The target was a DUF424 domain-containing protein from Halobacteria. Its site comprised several β-strands, part of a helix and neighbouring loops, with a mixture of hydrophobic, polar and charged side chains.

Target sequence: MTDDEGTDAPADAKLLLTERETEEGLLVSVCDADVLGETFEDGELSLSVTEEFYGGDSASTEAVAASLARCDTANLVGEMAVEIAIDEGFVDEANVLDIDGTRHAQLLWM

Starting binder, a 114-residue nanobody (VHH): QVQLQESGGGLVQAGGSLRLSCAASGSIFLIYSMGWYRQAPGKQREFVAISWFDLTADAGSVKGRFTISRDNAKNTVYLQMNSLEPEDTAVYYCNVQRLYKSYWGQGTQVTVSA

Computed backbone of the complex, before any changes:
Amino acid sequence: MTDDEGTDAPADAKLLLTERETEEGLLVSVCDADVLGETFEDGELSLSVTEEFYGGDSASTEAVAASLARCDTANLVGEMAVEIAIDEGFVDEANVLDIDGTRHAQLLWM
Amino acid sequence: QVQLQESGGGLVQAGGSLRLSCAASGSIFLIYSMGWYRQAPGKQREFVAISWFDLTADAGSVKGRFTISRDNAKNTVYLQMNSLEPEDTAVYYCNVQRLYKSYWGQGTQVTVSA
């Protein structure tokens, strides 16, 4: 038994941010840290918050907003991640998906 | 322009499994939806499953039995079909869609015998 698990990253890990350069431009993935690895289902629809797609670095609200402002495409999962995009005007709340107790949104600038 | 090549269809006994594959030519990225539809003779084409970014959806009639997945590095979408029933007999079509454009494969026959 050990209490040393708190020696990880110095920043508050509430949001995870991944940026990927693709042939179609910059792809940004953002999720709340507490939904990473979860699957959310509602009827026929399933949302998987995989490490491969969402497992990025801790990021501040400001860093997330900056990435969203310059991305070509983004995917967001979680209350905090989606709220940032709504507050910045990148996502219309009418286009947000509520699924199994979480929220999902997409940005497509193409 | 996208060209699609399906494979994996065939004849199988009820309760069996098949895995369909659809390879897309060209650059297919996460922004494209990729999915499967099916059409039995004399019936309308019906939705089976779709994958788009981190989302999937499947028809209620196949939920729990069919699983869609995609391998973006290979530009390929898969449909794993388990617990097949005679009512699943149909031509299965791969579909790739972006914005206003929709691309269809030629279809692959799946026949499930009693």

All structures and binding effects described here were computed, and none was measured experimentally. Residues were numbered sequentially along each chain, without an antibody scheme. Each trial was compared with the working design, the best obtained up to that point.

In trial 1, L55Y in CDR2 lowered predicted affinity. Neither the starting nanobody nor the variant could be placed reliably on the target, so contacts offered no explanation.

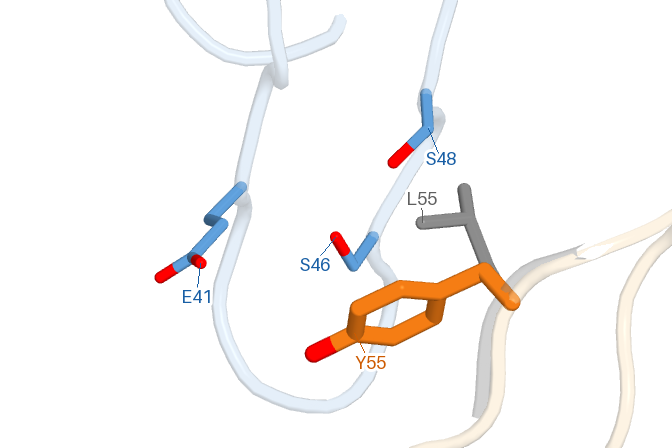
L55Y near target Glu41, Ser46 and Ser48, with the old binder laid onto the new pose (old side chain gray, new side chain orange, target residues blue). Only one of the repeated predictions is pictured each time, with dashes for its possible hydrogen bonds; the discussion ignores those that don't recur across predictions.

Trial 2 combined D54W and T56G in CDR2, and the predicted effect was negative. The binding mode remained uncertain, and the starting sequence was kept.

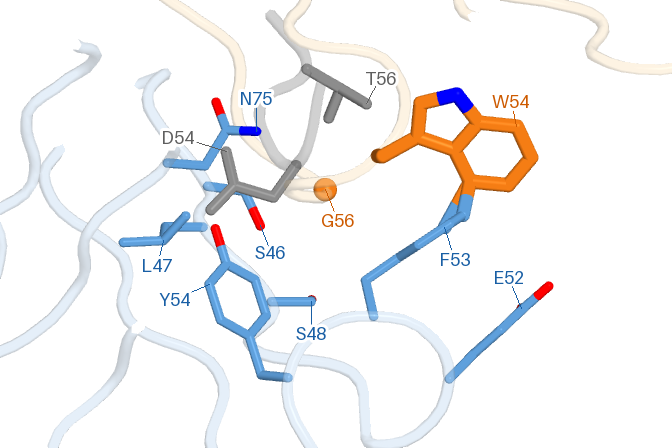
D54W and T56G near target Ser46, Leu47, Ser48, Phe53 and Tyr54.

In trial 3, L30F in CDR1 and D58I in CDR2 made the nanobody more likely to bind, by the model. A defined pose emerged, with binder Phe30 against target Arg20, Leu27 and Phe53, and the Ile58 backbone hydrogen-bonded to that of target Glu44. An aromatic ring plausibly suited the largely nonpolar patch, although neither replacement could be credited alone. Both entered the working design.

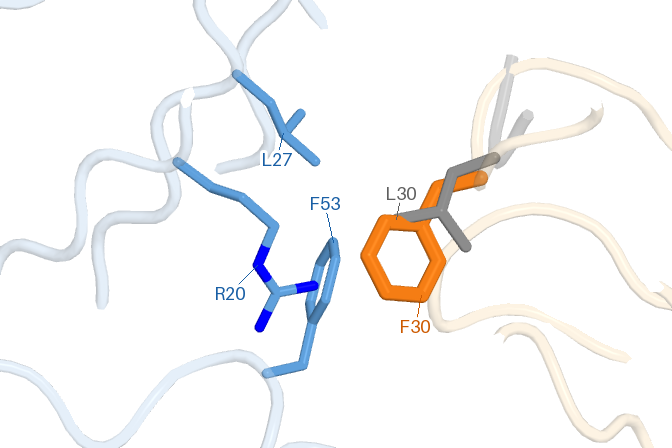
L30F with target Arg20, Leu27 and Phe53.

Trial 4, I31F in CDR1, left predicted affinity about the same. The larger ring kept the contact with target Glu24 and also reached Thr73, to no evident benefit. Binder Ile31 was retained.

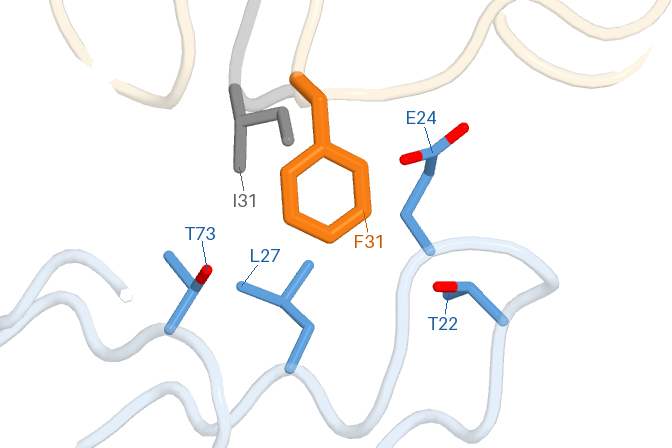
I31F with target Thr22, Glu24, Leu27 and Thr73.

In trial 5, D54M was predicted to destabilize the complex greatly. Binder Asp54 had nestled among target Leu47, Phe53, Tyr54 and His104, hydrogen-bonding to Tyr54 and His104 and pairing its backbone with Ser48. Methionine lacked the carboxylate for such side-chain bonds, which may explain why the variant had no dependable placement.

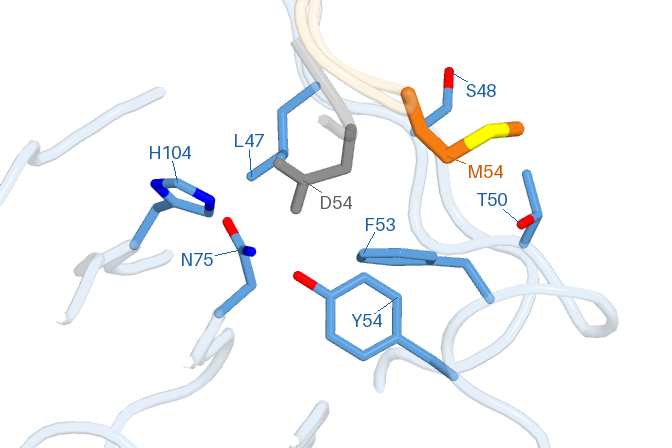
D54M laid onto the earlier pose, near target Leu47, Ser48, Phe53, Tyr54 and His104.

Trial 6 paired F30I with R98M in CDR3 and gave lower predicted affinity. Binder Ile30 still touched target Leu27 and Phe53 but no longer Arg20, while Met98 gave up the salt bridge that arginine had made with target Glu24. Either loss could have been responsible.

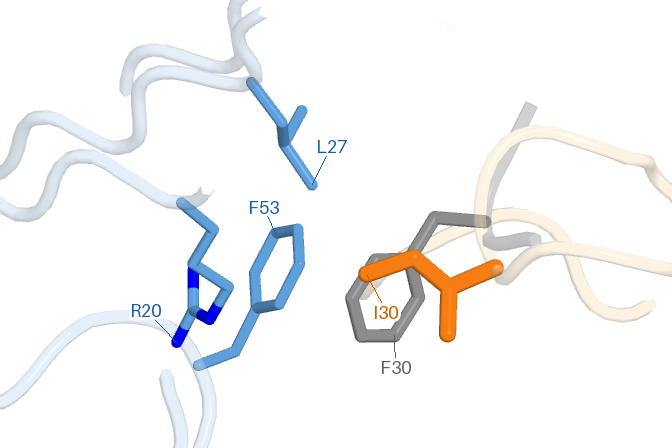
F30I with target Arg20, Leu27 and Phe53.

For W52Y in CDR2, trial 7, the predicted effect was roughly neutral. Tyrosine rested against target Gln106 as tryptophan had, suggesting that either aromatic ring served. The working design kept Trp52.

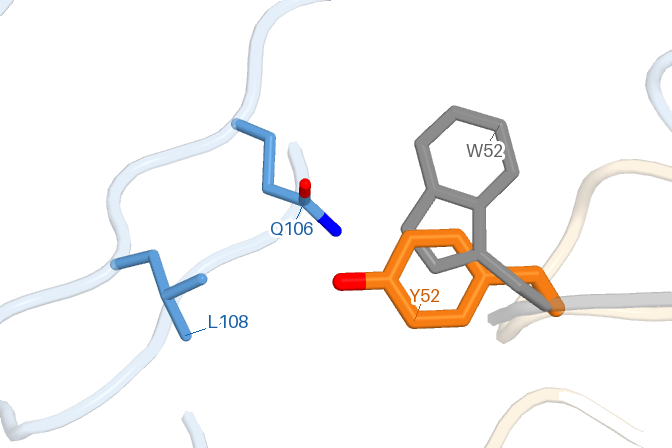
W52Y with target Gln106 and Leu108.

Trial 8, A57R in CDR2, was predicted to stabilize the complex. Alanine had only grazed target Glu44 and Leu45, whereas arginine lay along Glu44 and formed a salt bridge with it, the likely source of the gain. Elsewhere, binder Ser27 gained packing with target Glu23, and binder Phe30 lost contact with target Arg20. Arg57 was carried forward.

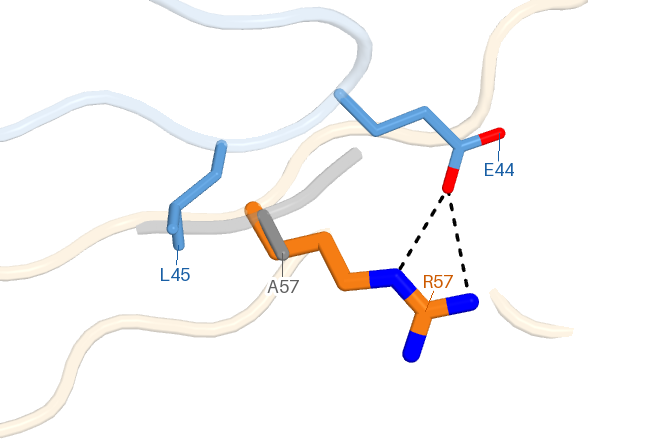
A57R with target Glu44 and Leu45.

Trial 9 combined L55Y and R98M, which made binding much less likely, by the model. Binder Leu55 had contacted target Leu47 and His104, and Arg98 had paired with target Glu24 while touching Met110. The variant could not be positioned with confidence. Crowding by the tyrosine ring and loss of the charge were both plausible causes.

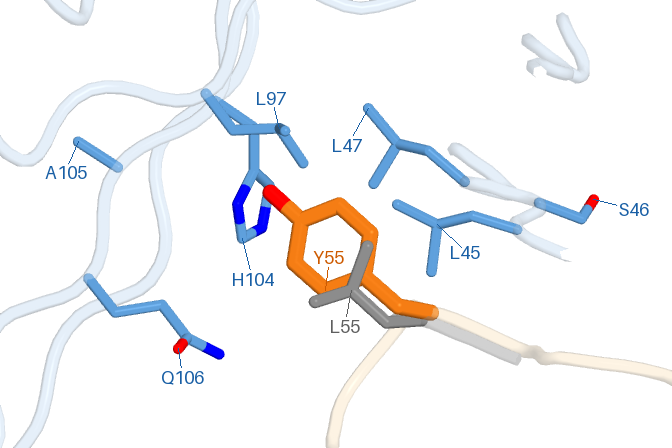
L55Y laid onto the earlier pose, near target Leu45, Leu47, Leu97 and His104.

In trial 10, predicted affinity was lower with R57K. Lysine touched target Glu44 and Leu45 but formed no salt bridge, and binder Trp52 and Phe53 lost contact with target Leu108. Positive charge alone appeared insufficient, perhaps because the glutamate was better matched by the reach and shape of arginine's guanidinium group.

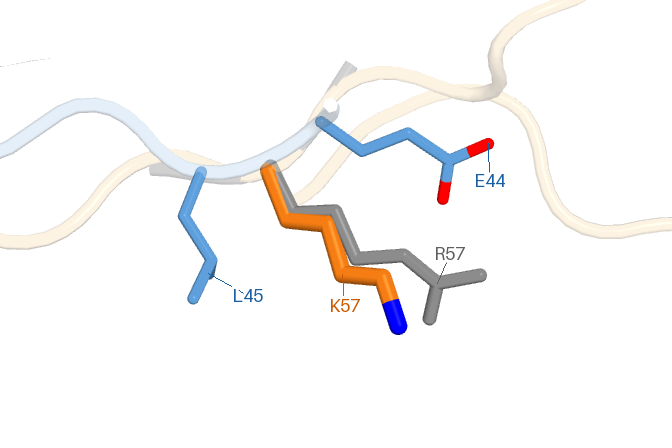
R57K with target Glu44 and Leu45.

Trial 11 introduced F53Y and I58T in CDR2, with a negative predicted effect. Binder Phe53 had lain against target Phe53, Thr73, Asn75 and Leu108; the more polar tyrosine kept only Asn75 of these and added Leu27. Thr58 preserved the backbone bond to target Glu44. Binder Ser27 and Trp52 also parted from target Glu23 and Leu108, respectively, so no single cause stood out.

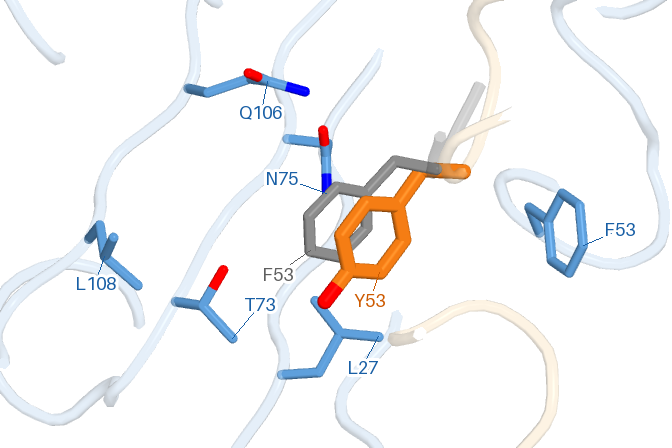
F53Y with target Leu27, Phe53, Thr73, Asn75 and Leu108.

In trial 12, I58N was predicted to destabilize the complex. The backbone bond to target Glu44 persisted, and binder Phe30 even regained target Arg20, so the contacts did not explain the preference for isoleucine.

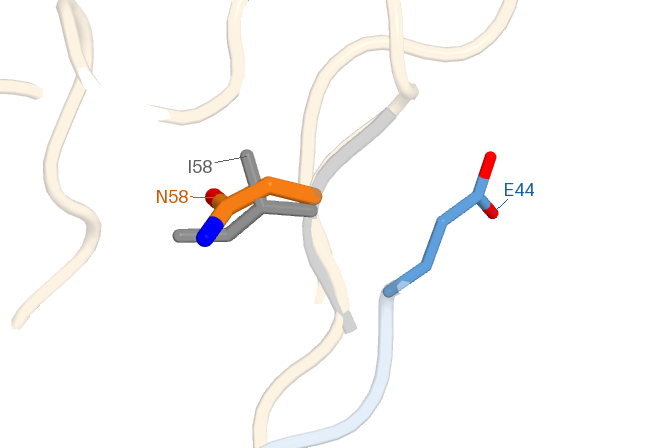
I58N with target Glu44.

Trial 13 combined F30L and F53L, and predicted affinity was lower. Binder Leu30 kept target Leu27 and Phe53 and added Arg20, but binder Leu53 reached only target Phe53. Packing of binder Ser27 with target Glu23, and of binder Trp52 with target Leu108, also disappeared. The sparser interface may have mattered, though the replacements were not tested separately.

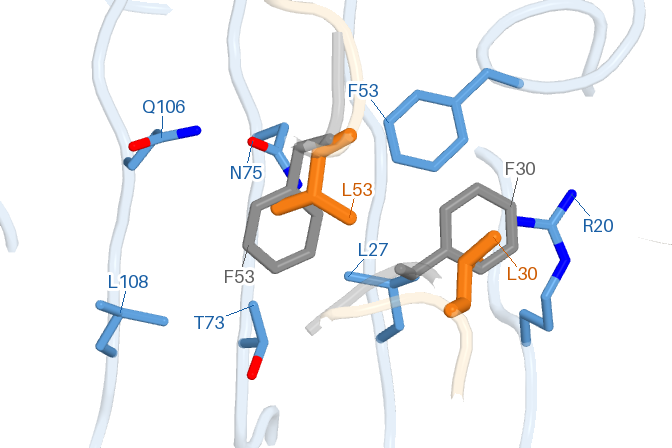
F53L and F30L with target Arg20, Leu27, Phe53, Thr73, Asn75 and Leu108.

With L55M, trial 14, the nanobody was more likely to bind, by the model. Methionine retained target Leu47 and His104 and extended to Leu45 and Ser46. Its flexible, unbranched chain probably followed this hydrophobic strand surface better than leucine or a rigid tyrosine ring. Binder Phe30 recovered target Arg20, while binder Trp52 lost its packing with target Gln106 and Leu108. Met55 joined the working design.

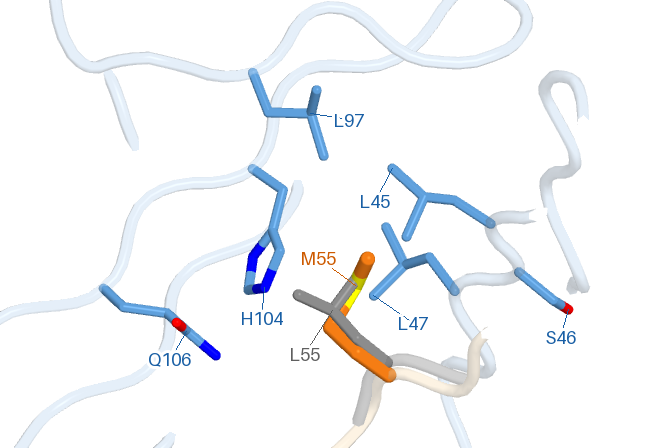
L55M with target Leu45, Ser46, Leu47, Leu97 and His104.

In trial 15, the predicted effect of W52S was strongly negative. Tryptophan had by then only brushed target Leu45 and Gln106, and serine made no persistent contact, so direct interactions explained little. However, binder Phe53, Asp54 and Met55 lost packing with target Thr73, Phe53 and His104, respectively, although Asp54 gained packing with that histidine. Given the earlier tolerance of tyrosine, an aromatic ring here may have supported the shape of CDR2.

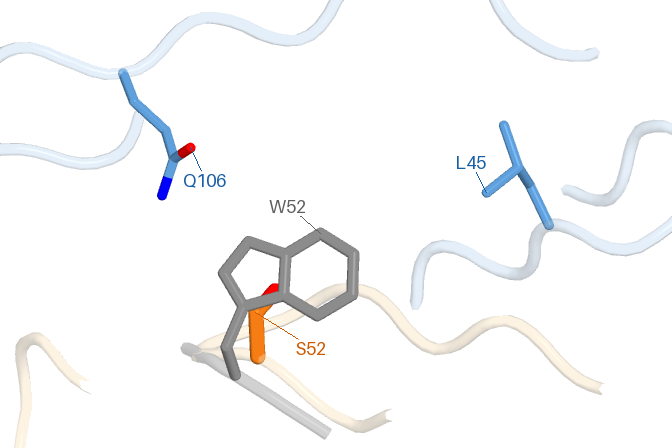
W52S with target Leu45 and Gln106.

Trial 16 paired I28V in CDR1 with F53P and gave higher predicted affinity. The pose shifted: binder Pro53 touched only target Phe53, and Val28 skimmed target Glu23, whereas isoleucine had made no lasting contact. Binder Tyr32 now met target Leu27 and hydrogen-bonded to Asn75, binder Phe30 exchanged target Phe53 for Thr22, and binder Ile31 left target Glu24. Since leucine at position 53 had shown the same limited contact in a poorer design, the benefit may have come from the rearrangement. Both replacements were kept, with their individual roles unresolved.

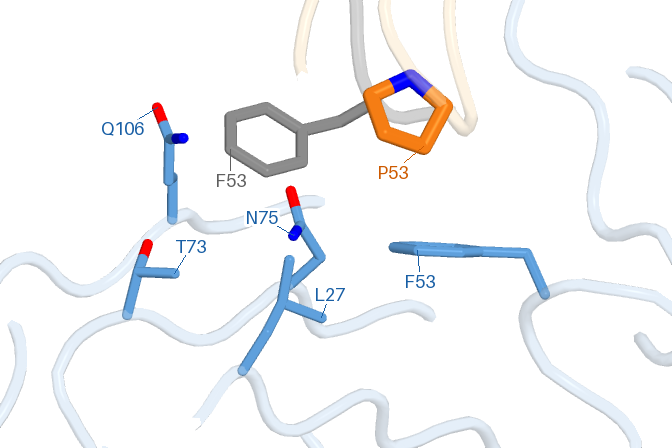
F53P with target Leu27, Phe53, Thr73 and Asn75.

In trial 17, D54S gave much lower predicted affinity. Serine maintained the backbone pairing with target Ser48 and the interactions with Tyr54, but lost the hydrogen bond to His104 and the packing with Leu47 and Phe53. The pose moved, taking binder Phe30 from target Arg20 and Leu27 to Asp72 and Thr73, and binder Tyr32 from target Leu27 to Gln106. A short hydroxyl side chain apparently could not stand in for the carboxylate, and Asp54 was retained.

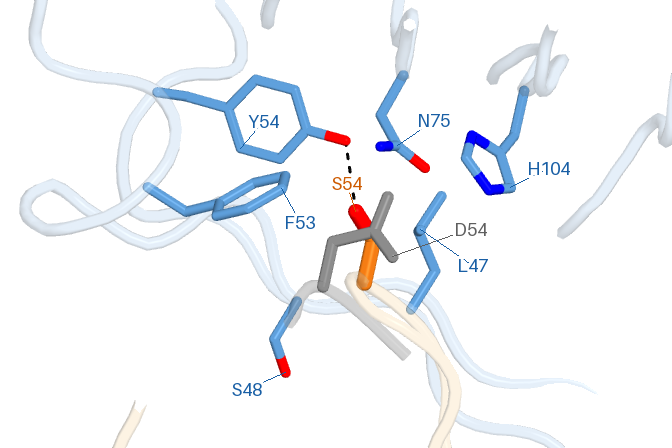
D54S with target Leu47, Ser48, Phe53, Tyr54 and His104.

The best design was therefore that of trial 16, carrying I28V, L30F, F53P, L55M, A57R and D58I. Its interface was modelled with confidence, and its predicted affinity was far higher than that of the starting nanobody.

Final sequence: QVQLQESGGGLVQAGGSLRLSCAASGSVFFIYSMGWYRQAPGKQREFVAISWPDMTRIAGSVKGRFTISRDNAKNTVYLQMNSLEPEDTAVYYCNVQRLYKSYWGQGTQVTVSA

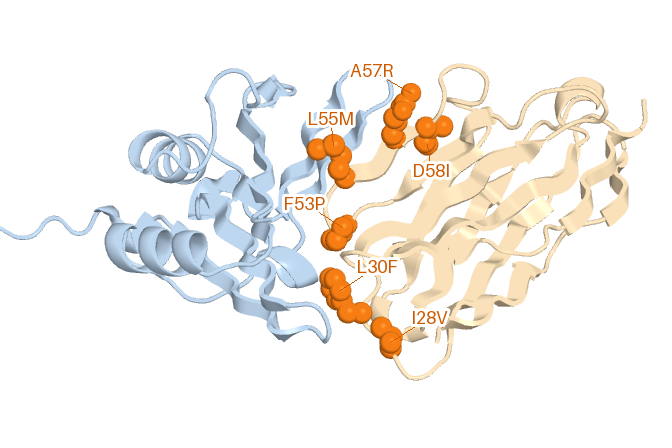
The whole final complex, with the target pale blue, the binder pale orange and side chains that differ from the start as orange spheres.

Overall, the predictions favored an interface centred on CDR2, whose backbone at positions 54, 56 and 58 paired with target Ser48, Ser46 and Glu44. The preferred side chains were aspartate at 54 for hydrogen bonds to target Tyr54 and His104, flexible hydrophobic methionine at 55 against target Leu45, Leu47, Leu97 and His104, and arginine at 57 for a salt bridge to target Glu44. An aromatic residue at 52 and isoleucine at 58 were also favored, for less evident reasons. Around this core, binder Phe30 and Tyr32 covered target Leu27, Pro53 met target Phe53, and Arg98, Leu99 and Tyr100 of CDR3 gathered at target Glu24, although none of these positions was varied alone. The predictions argued against removing the carboxylate at binder position 54, and against serine at 52, tyrosine at 55, lysine at 57 or asparagine at 58.